# Reading the interface of a minibinder against NADH dehydrogenase subunit H

The target is a protein from the Terrabacteria group annotated as NADH dehydrogenase subunit H, or possibly one domain of it. Its site is mostly helical, mixing acidic side chains with hydrophobic patches.

Target sequence: MTEGNVVRFKFKTKKIELLYTEEKNAHKYPDVVDKFFDIMSVIEAAESEQDLYALKGLRFEKLSGIRGKERQRSLRLNNQWRLIVVIEKDDQGKYILIIDIVDYH

Starting minibinder, 94 residues: EEFATPSEAYFRLLDFLRGFAREMKSFEERIEIQRQFREEVREERRRGPFRATEEQRDRTYTFRLETPDGNSVTFEVDANGNILSAERRRRRRR

In silico complex, binder last:
């Protein structure tokens, strides 16, 4: 049973899902893709949202402005790049919807 | 019908791995297990995708993970992501 003590996640687009599952088009993200996979390993290991908040280097935090009104959050990939996610619900409960990798300079 | 997509196979492996990682007592230990798994998948991908096809139907893949306490697990999977075997080994001590 994968639901008990795991953070569920899904991908908003096939593009980012295939980047995750197959590393498809990874060459388009030459400076950040290894960080993306590192962060996915952290999400894979988390048992709750609290685990993500507790890792200070991750900077899992709500965004402001338009993204904040859409309830988006970011996780830090490095000094320049963020992973944008949103917390959603389906009939099995809450999950993280992984949206995109963005330049947050 | 019996051939999973690469994504389906990957998610099956991930589900199994998360079950194993729950045996770790700390978040950082679980992260290390997930990192090792990703590296093992990348190594196997250098020989071709995890893709269930006629050409690869008999191929198996072997993953070795080490826990921080010195134990290890080796598991074999097929191209569909089915776990064929899992063997735990304890590191010998003096």
């Amino acid at each position: 049973m994968t639901e008990g003590n795991v953070v569920r996640f899904k991908f908003k687009t096939k593009k980012i899902e295939l980047l995750y599952t197959e590393e498809k088009n990874a060459h388009k993200y030459p400076d950040v893709v290894d960080k993306f996979f590192d962060i996915m390993s952290v999400i894979e290991a988390a048992e709750s949202e609290q685990d993500l908040y507790a890792l200070k280097g991750l900077r899992f935090e709500k965004l402001s402005g338009i993204r904040g009104k859409e309830r988006q959050r970011s996780l830090r990939l490095n000094n320049q790049w963020r992973l944008i996610v949103v917390i959603e619900k389906d009939d099995q409960g809450k999950y993280i919807l992984i949206i995109d990798i963005v330049d947050y300079h | 019908e019996e051939f999973a997509t690469p994504s389906e196979a990957y998610f099956r492996l991930l589900d199994f791995l998360r079950g194993f990682a729950r045996e770790m007592k700390s978040f950082e230990e679980r992260i290390e297990i997930q990192r090792q798994f990703r590296e093992e998948v990348r190594e196997e991908r250098r020989r071709g995708p995890f893709r269930a096809t006629e050409e690869q139907r008999d191929r198996t893949y072997t993953f070795r993970l080490e826990t921080p306490d010195g134990n290890s697990v080796t598991f074999e999977v097929d191209a569909n992501g089915n776990i064929l075997s899992a063997e735990r080994r304890r590191r010998r001590r003096r």

Two binder helices face the site. Each variant is compared with the parent sequence, meaning the best design so far. All structures and binding outcomes here are computed predictions rather than measurements.

## P6R+F27H

Problem: What follows from arginine early in the binder's first helix and histidine in its second?

Solution: Predicted binding is far weaker. In the parent sequence, Pro6 rests on target Glu22, and Phe27 covers target Val42, Ala45, Ala46, Asp51 and Leu55. The variant cannot be placed reliably, so neither mutation can be singled out.

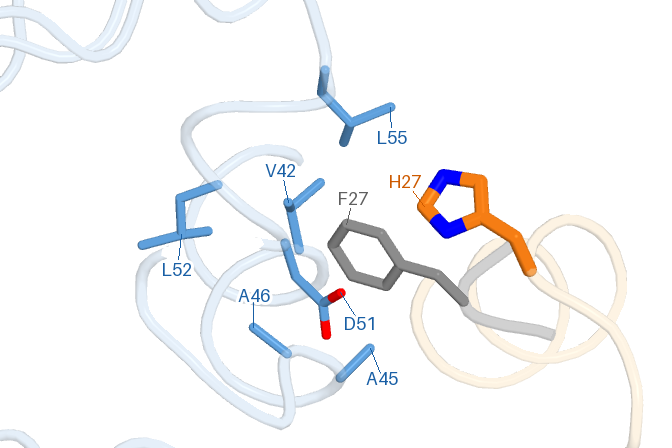
F27H, overlaid on the earlier pose, with the old side chain gray, the new one orange and target residues including Val42 and Leu55 blue. In every panel, a dashed line is a polar contact in that particular model; only those that persist from model to model count as bonds in the text.

## R18E

Problem: How does reversing a charge in the first helix fare?

Solution: It brings a large predicted loss. Binder Arg18 lies against target Val6 and Glu44 and hydrogen-bonds to the backbone of Val7, Ile43 and Glu44. Glutamate keeps only the Val6 contact, probably because it is shorter and cannot donate those bonds.

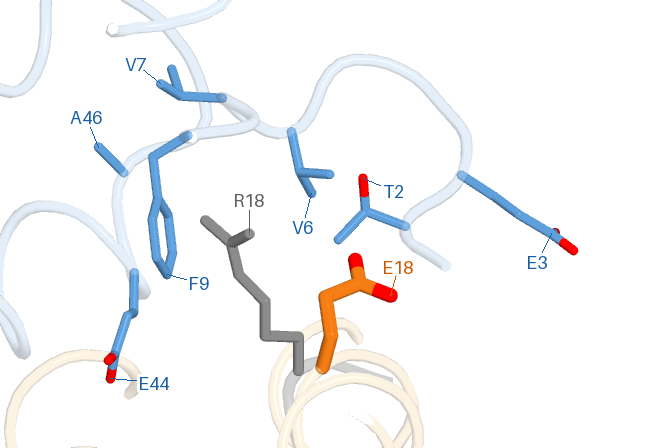
R18E beside target Val6, Val7 and Glu44.

## D15E+R18E

Problem: What if a longer acid one turn away accompanies that reversal?

Solution: Predicted affinity again decreases sharply. Binder position 15 makes no lasting target contact with either acid, and Glu18 still lacks arginine's backbone bonds.

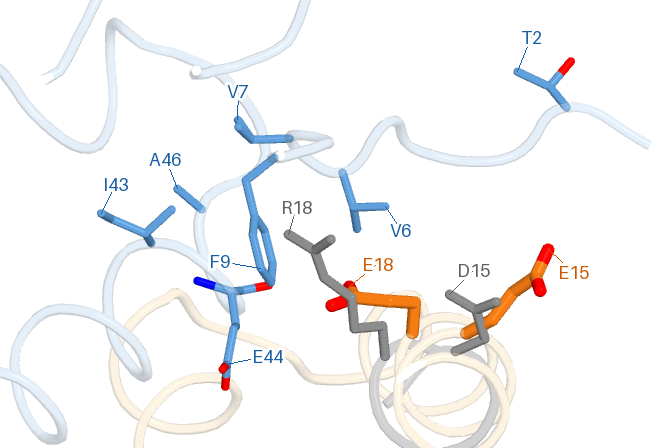
D15E+R18E with target Val6, Ile43 and Glu44.

## R18H

Problem: How does histidine compare with this arginine?

Solution: It is expected to hurt greatly. Only the contact with target Val6 survives. Since histidine adds no negative charge, the likely common cause at binder position 18 is the loss of arginine's reach and multiple hydrogen-bond donors.

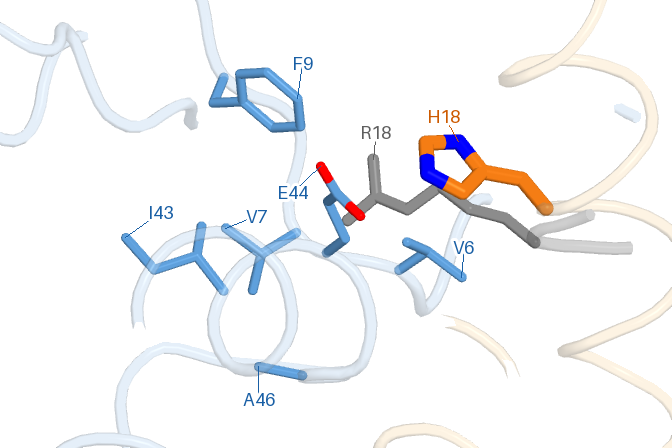
R18H near target Val6, Val7, Ile43 and Glu44.

## Q34I

Problem: What does a branched hydrophobic residue do in place of this second-helix glutamine?

Solution: Predicted binding is reduced. Both residues touch target Ser41, Glu44 and Ala45, while binder Arg18 loses its bond to target Ile43. Isoleucine may be a poor match for this partly polar patch.

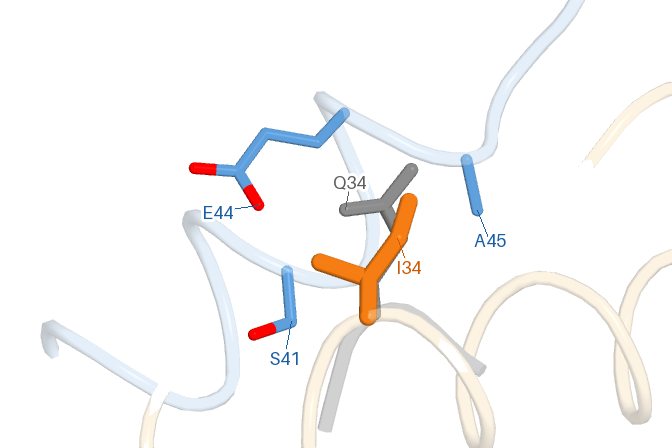
Q34I facing target Ser41, Glu44 and Ala45.

## Q34H

Problem: What does histidine do at the same position?

Solution: Predicted affinity increases. Binder His34 keeps glutamine's neighbors and adds a hydrogen bond to target Glu44, a plausible source of the gain. Binder Arg18 loses its bond to target Ile43 here too, so that bond seems dispensable. Q34H is carried forward.

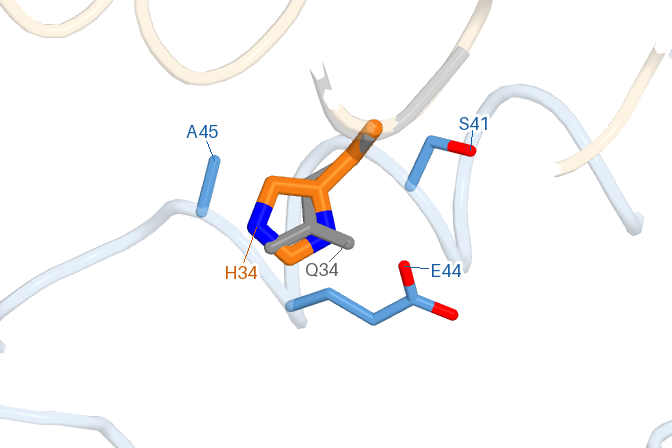
Q34H facing target Ser41, Glu44 and Ala45.

## F11Y+V41Y

Problem: What happens with a new tyrosine in each helix?

Solution: Predicted binding is stronger. Binder Phe11 lies against target Phe9, Tyr20 and Thr21, whereas Tyr11 touches Thr21 and hydrogen-bonds to target Glu17. Binder Val41 has no stable partner, but Tyr41 bonds to the backbone of target Thr21. Either new hydroxyl could be responsible, and both mutations join the parent sequence.

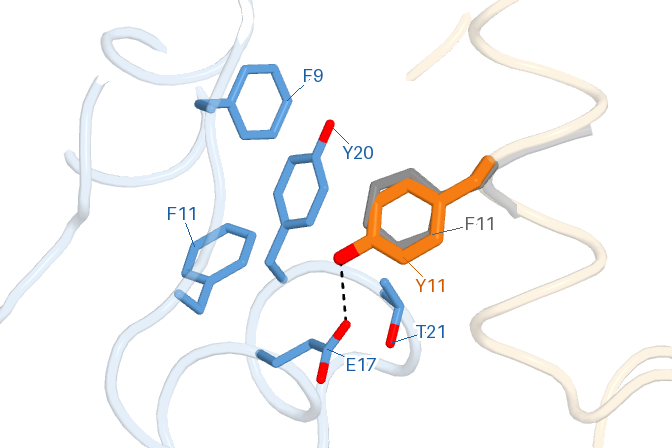
F11Y among target Phe9, Glu17, Tyr20 and Thr21.

## Y10F+F27L

Problem: What if the first helix loses a hydroxyl and the second an aromatic ring?

Solution: Predicted binding is essentially unchanged, and the parent sequence stays. Binder Phe10 meets target Tyr20 and Thr21 as tyrosine does. Binder Leu27 gives up target Val42 and Ala46 but retains Ala45, Asp51 and Leu55.

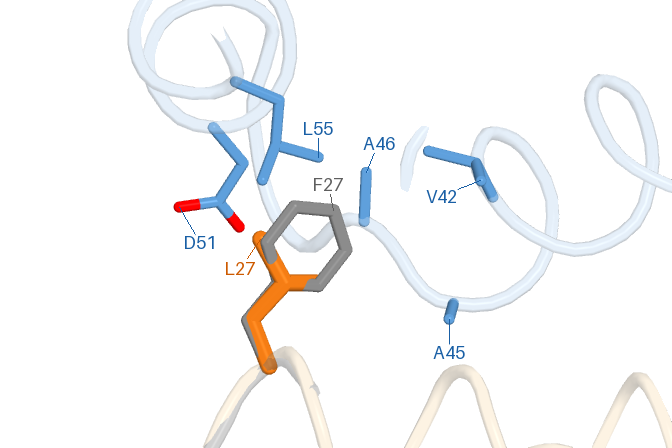
F27L with target Val42, Ala45 and Leu55.

## F27L

Problem: How does the leucine fare alone?

Solution: Predicted affinity holds about level, and the mutation is not adopted. Leucine makes the same reduced set of contacts, suggesting that a smaller hydrophobic side chain covers enough of this patch.

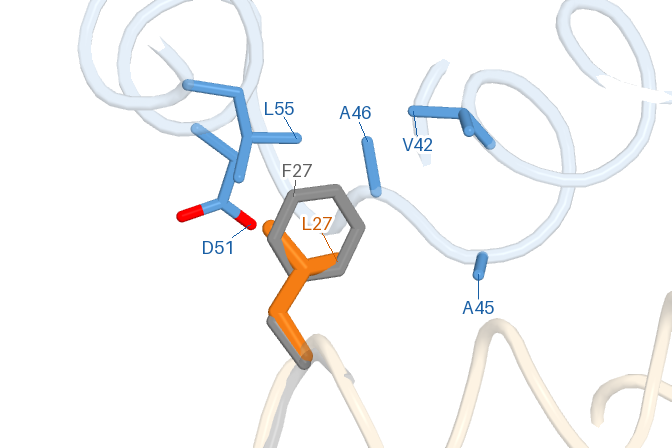
F27L with target Ala46, Asp51 and Leu55.

## Y10F+D15N

Problem: What comes of removing a hydroxyl and a negative charge from the first helix?

Solution: There is no clear predicted gain or loss, and neither mutation is kept. Binder Phe10 still rests on target Tyr20 and Thr21, so the ring appears sufficient. Binder Asn15, like the aspartate, has no consistent target partner.

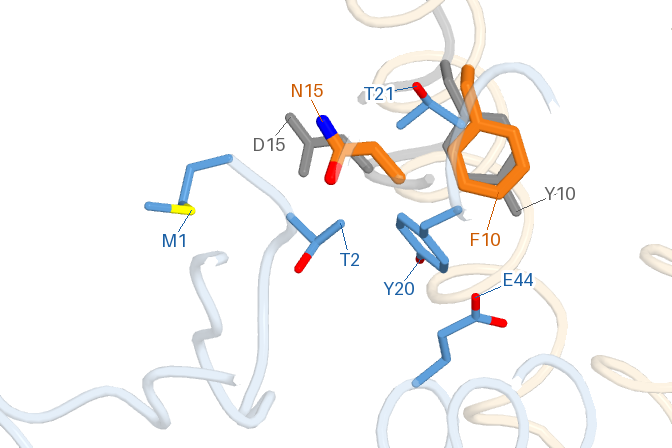
Y10F+D15N with target Thr2, Tyr20, Thr21 and Glu44.

## R35Y+R38I

Problem: What if two second-helix arginines become uncharged residues?

Solution: Predicted binding is much weaker. Binder position 35 trades its salt bridge with target Asp38 for simple packing. Binder Ile38 still touches target Phe37 but cannot make arginine's bond to the Tyr20 backbone. Farther away, binder Arg18 loses its hold on target Val6 and Val7. Any of these changes may contribute.

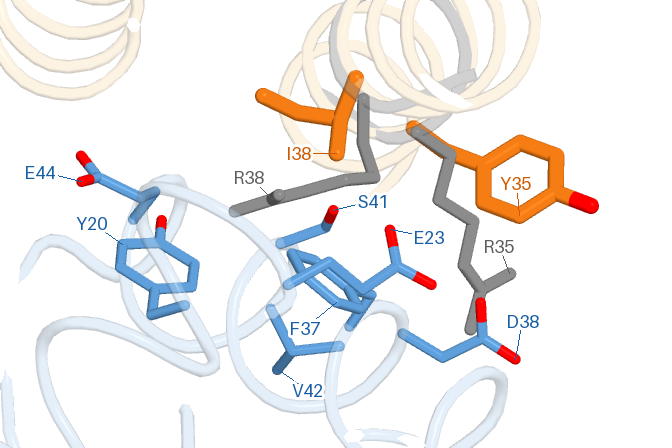
R35Y+R38I near target Tyr20, Phe37 and Asp38.

## F27I+R42H

Problem: How do isoleucine and histidine fare, far apart on the second helix?

Solution: The pair is expected to hurt. Binder Ile27 loses target Val42 and Ala45. Binder His42 touches target Thr21, Glu22 and Glu23 but lacks arginine's salt bridges to Glu23 and Asp34. Poorer packing, lost charge pairing or both could explain the result.

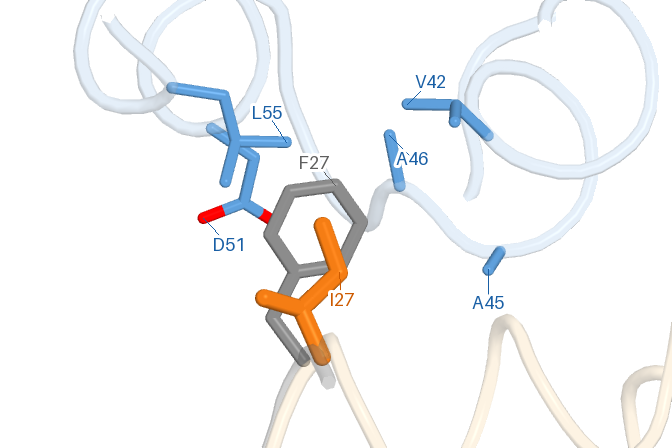
F27I beside target Val42, Ala45 and Leu55.

## R22A+R35K

Problem: What if a first-helix arginine becomes alanine and a second-helix arginine becomes lysine?

Solution: Predicted binding stays about the same, so the parent sequence stands. Binder Arg22 only grazes target Val6 and Glu47, leaving alanine little to lose. Binder Lys35 touches target Asp38 without the salt bridge, which suggests that this bridge is not essential.

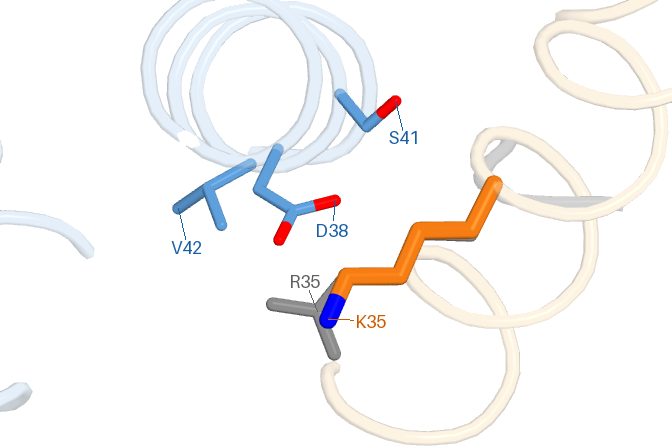
R35K near target Asp38, Ser41 and Val42.

## P6K+L14H

Problem: What do two polar replacements in the first helix bring?

Solution: Predicted affinity decreases steeply. The mutated positions keep their partners, target Glu22 for binder position 6 and target Phe9 and Glu44 for position 14, so those contacts do not explain it. Binder Arg18 does lose its packing and backbone bond with target Glu44, hinting at an indirect effect.

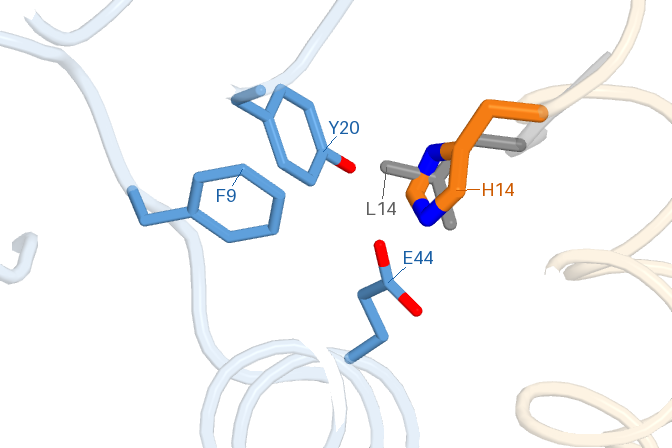
L14H among target Phe9, Tyr20 and Glu44.

## Y10K+R38K

Problem: How does a new lysine in each helix fare?

Solution: The result is a predicted loss. Binder Lys10 keeps tyrosine's neighbors and bonds to the backbone of target Tyr20. Binder Lys38 drops arginine's bond to that backbone and pairs with target Asp38, which also ends up near binder Glu39. That repulsion, or the missing ring or arginine, may outweigh the new bonds.

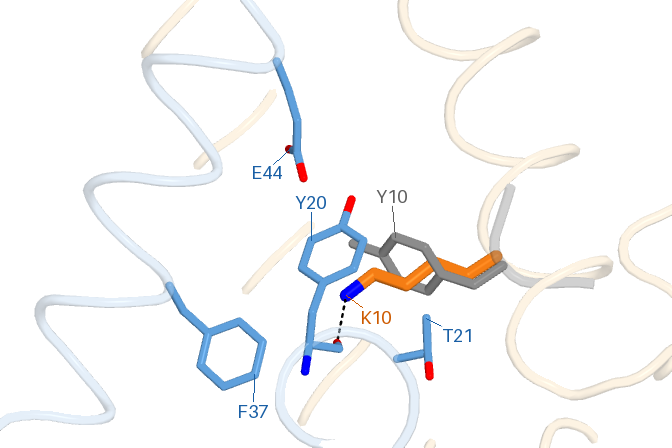
Y10K beside target Tyr20, Thr21 and Phe37.

## H34S+Y41L

Problem: What if two rings in the second helix give way to smaller side chains?

Solution: Predicted affinity is roughly unchanged, and the parent sequence is retained. Binder Ser34 packs less than histidine but preserves the hydrogen bond to target Glu44. Binder Leu41 loses tyrosine's bond to target Thr21. In possible compensation, binder Arg45 bonds to that backbone and binder Arg38 pairs with target Glu23.

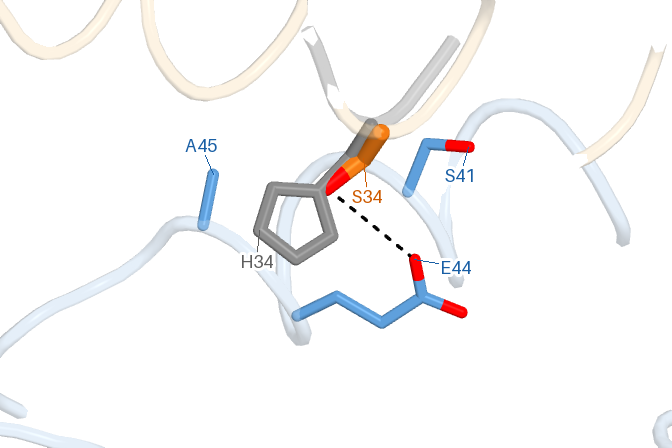
H34S facing target Ser41, Glu44 and Ala45.

## R22E

Problem: What does a charge reversal do at this first-helix position?

Solution: Predicted binding hardly moves, and the mutation is left out. Arginine's faint contact with target Val6 and Glu47 disappears, while binder Arg51 gains a salt bridge to target Glu22. Compared with R18E, this suggests that the cost of a reversal depends on how closely the original residue engages the target.

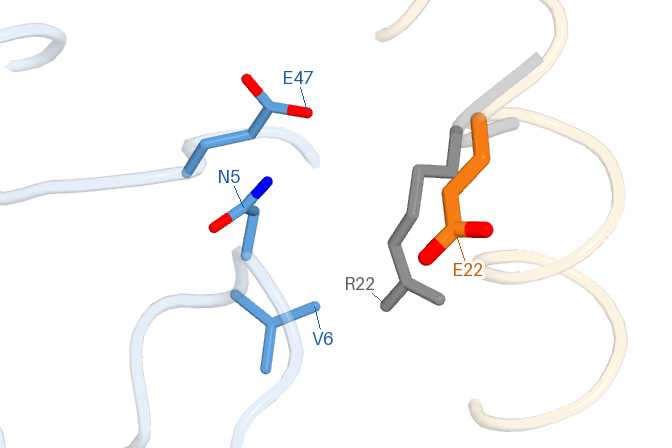
R22E near target Asn5, Val6 and Glu47.

## The resulting design and what the target favors

The best design overall carries F11Y+Q34H+V41Y, with a confidently modelled interface and stronger predicted binding than the start.

Final sequence: EEFATPSEAYYRLLDFLRGFAREMKSFEERIEIHRQFREEYREERRRGPFRATEEQRDRTYTFRLETPDGNSVTFEVDANGNILSAERRRRRRR

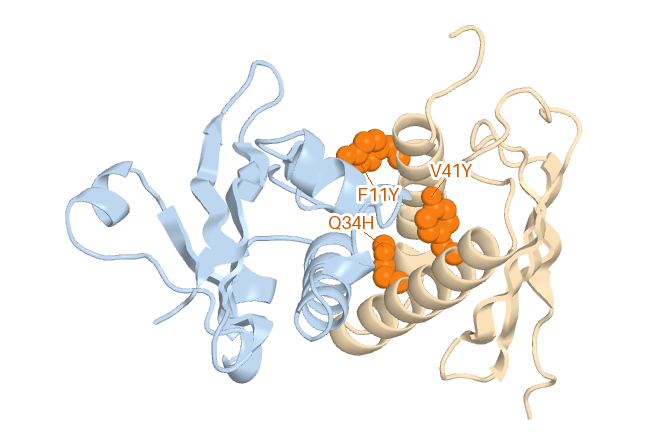
The whole final complex, with the target pale blue, the binder pale orange and the side chains of F11Y+Q34H+V41Y as orange spheres.

On the binder's first helix, the predictions most clearly favor Arg18, which reaches the target backbone at Val7 and Glu44. They accept either tyrosine or phenylalanine at binder position 10. Paired mutations also support keeping Pro6 and Leu14, and placing Tyr11 by target Glu17.

On the second helix, they favor a hydrogen-bond donor at position 34 facing target Glu44, and phenylalanine or leucine at position 27 against target Ala45 and Leu55. Binder Arg38 and Arg42 look worth keeping beside the acidic surface, though the evidence comes from pairs. Binder Tyr41 appears replaceable in at least one combination, while Arg30 and Ile31 make contacts that remain untested.

Binder positions 15 and 22 appear to leave room for change. The predictions argue against glutamate or histidine at position 18, isoleucine at position 34 and, less certainly, polar replacements for the binder's hydrophobic contacts at positions 10, 14 and 27.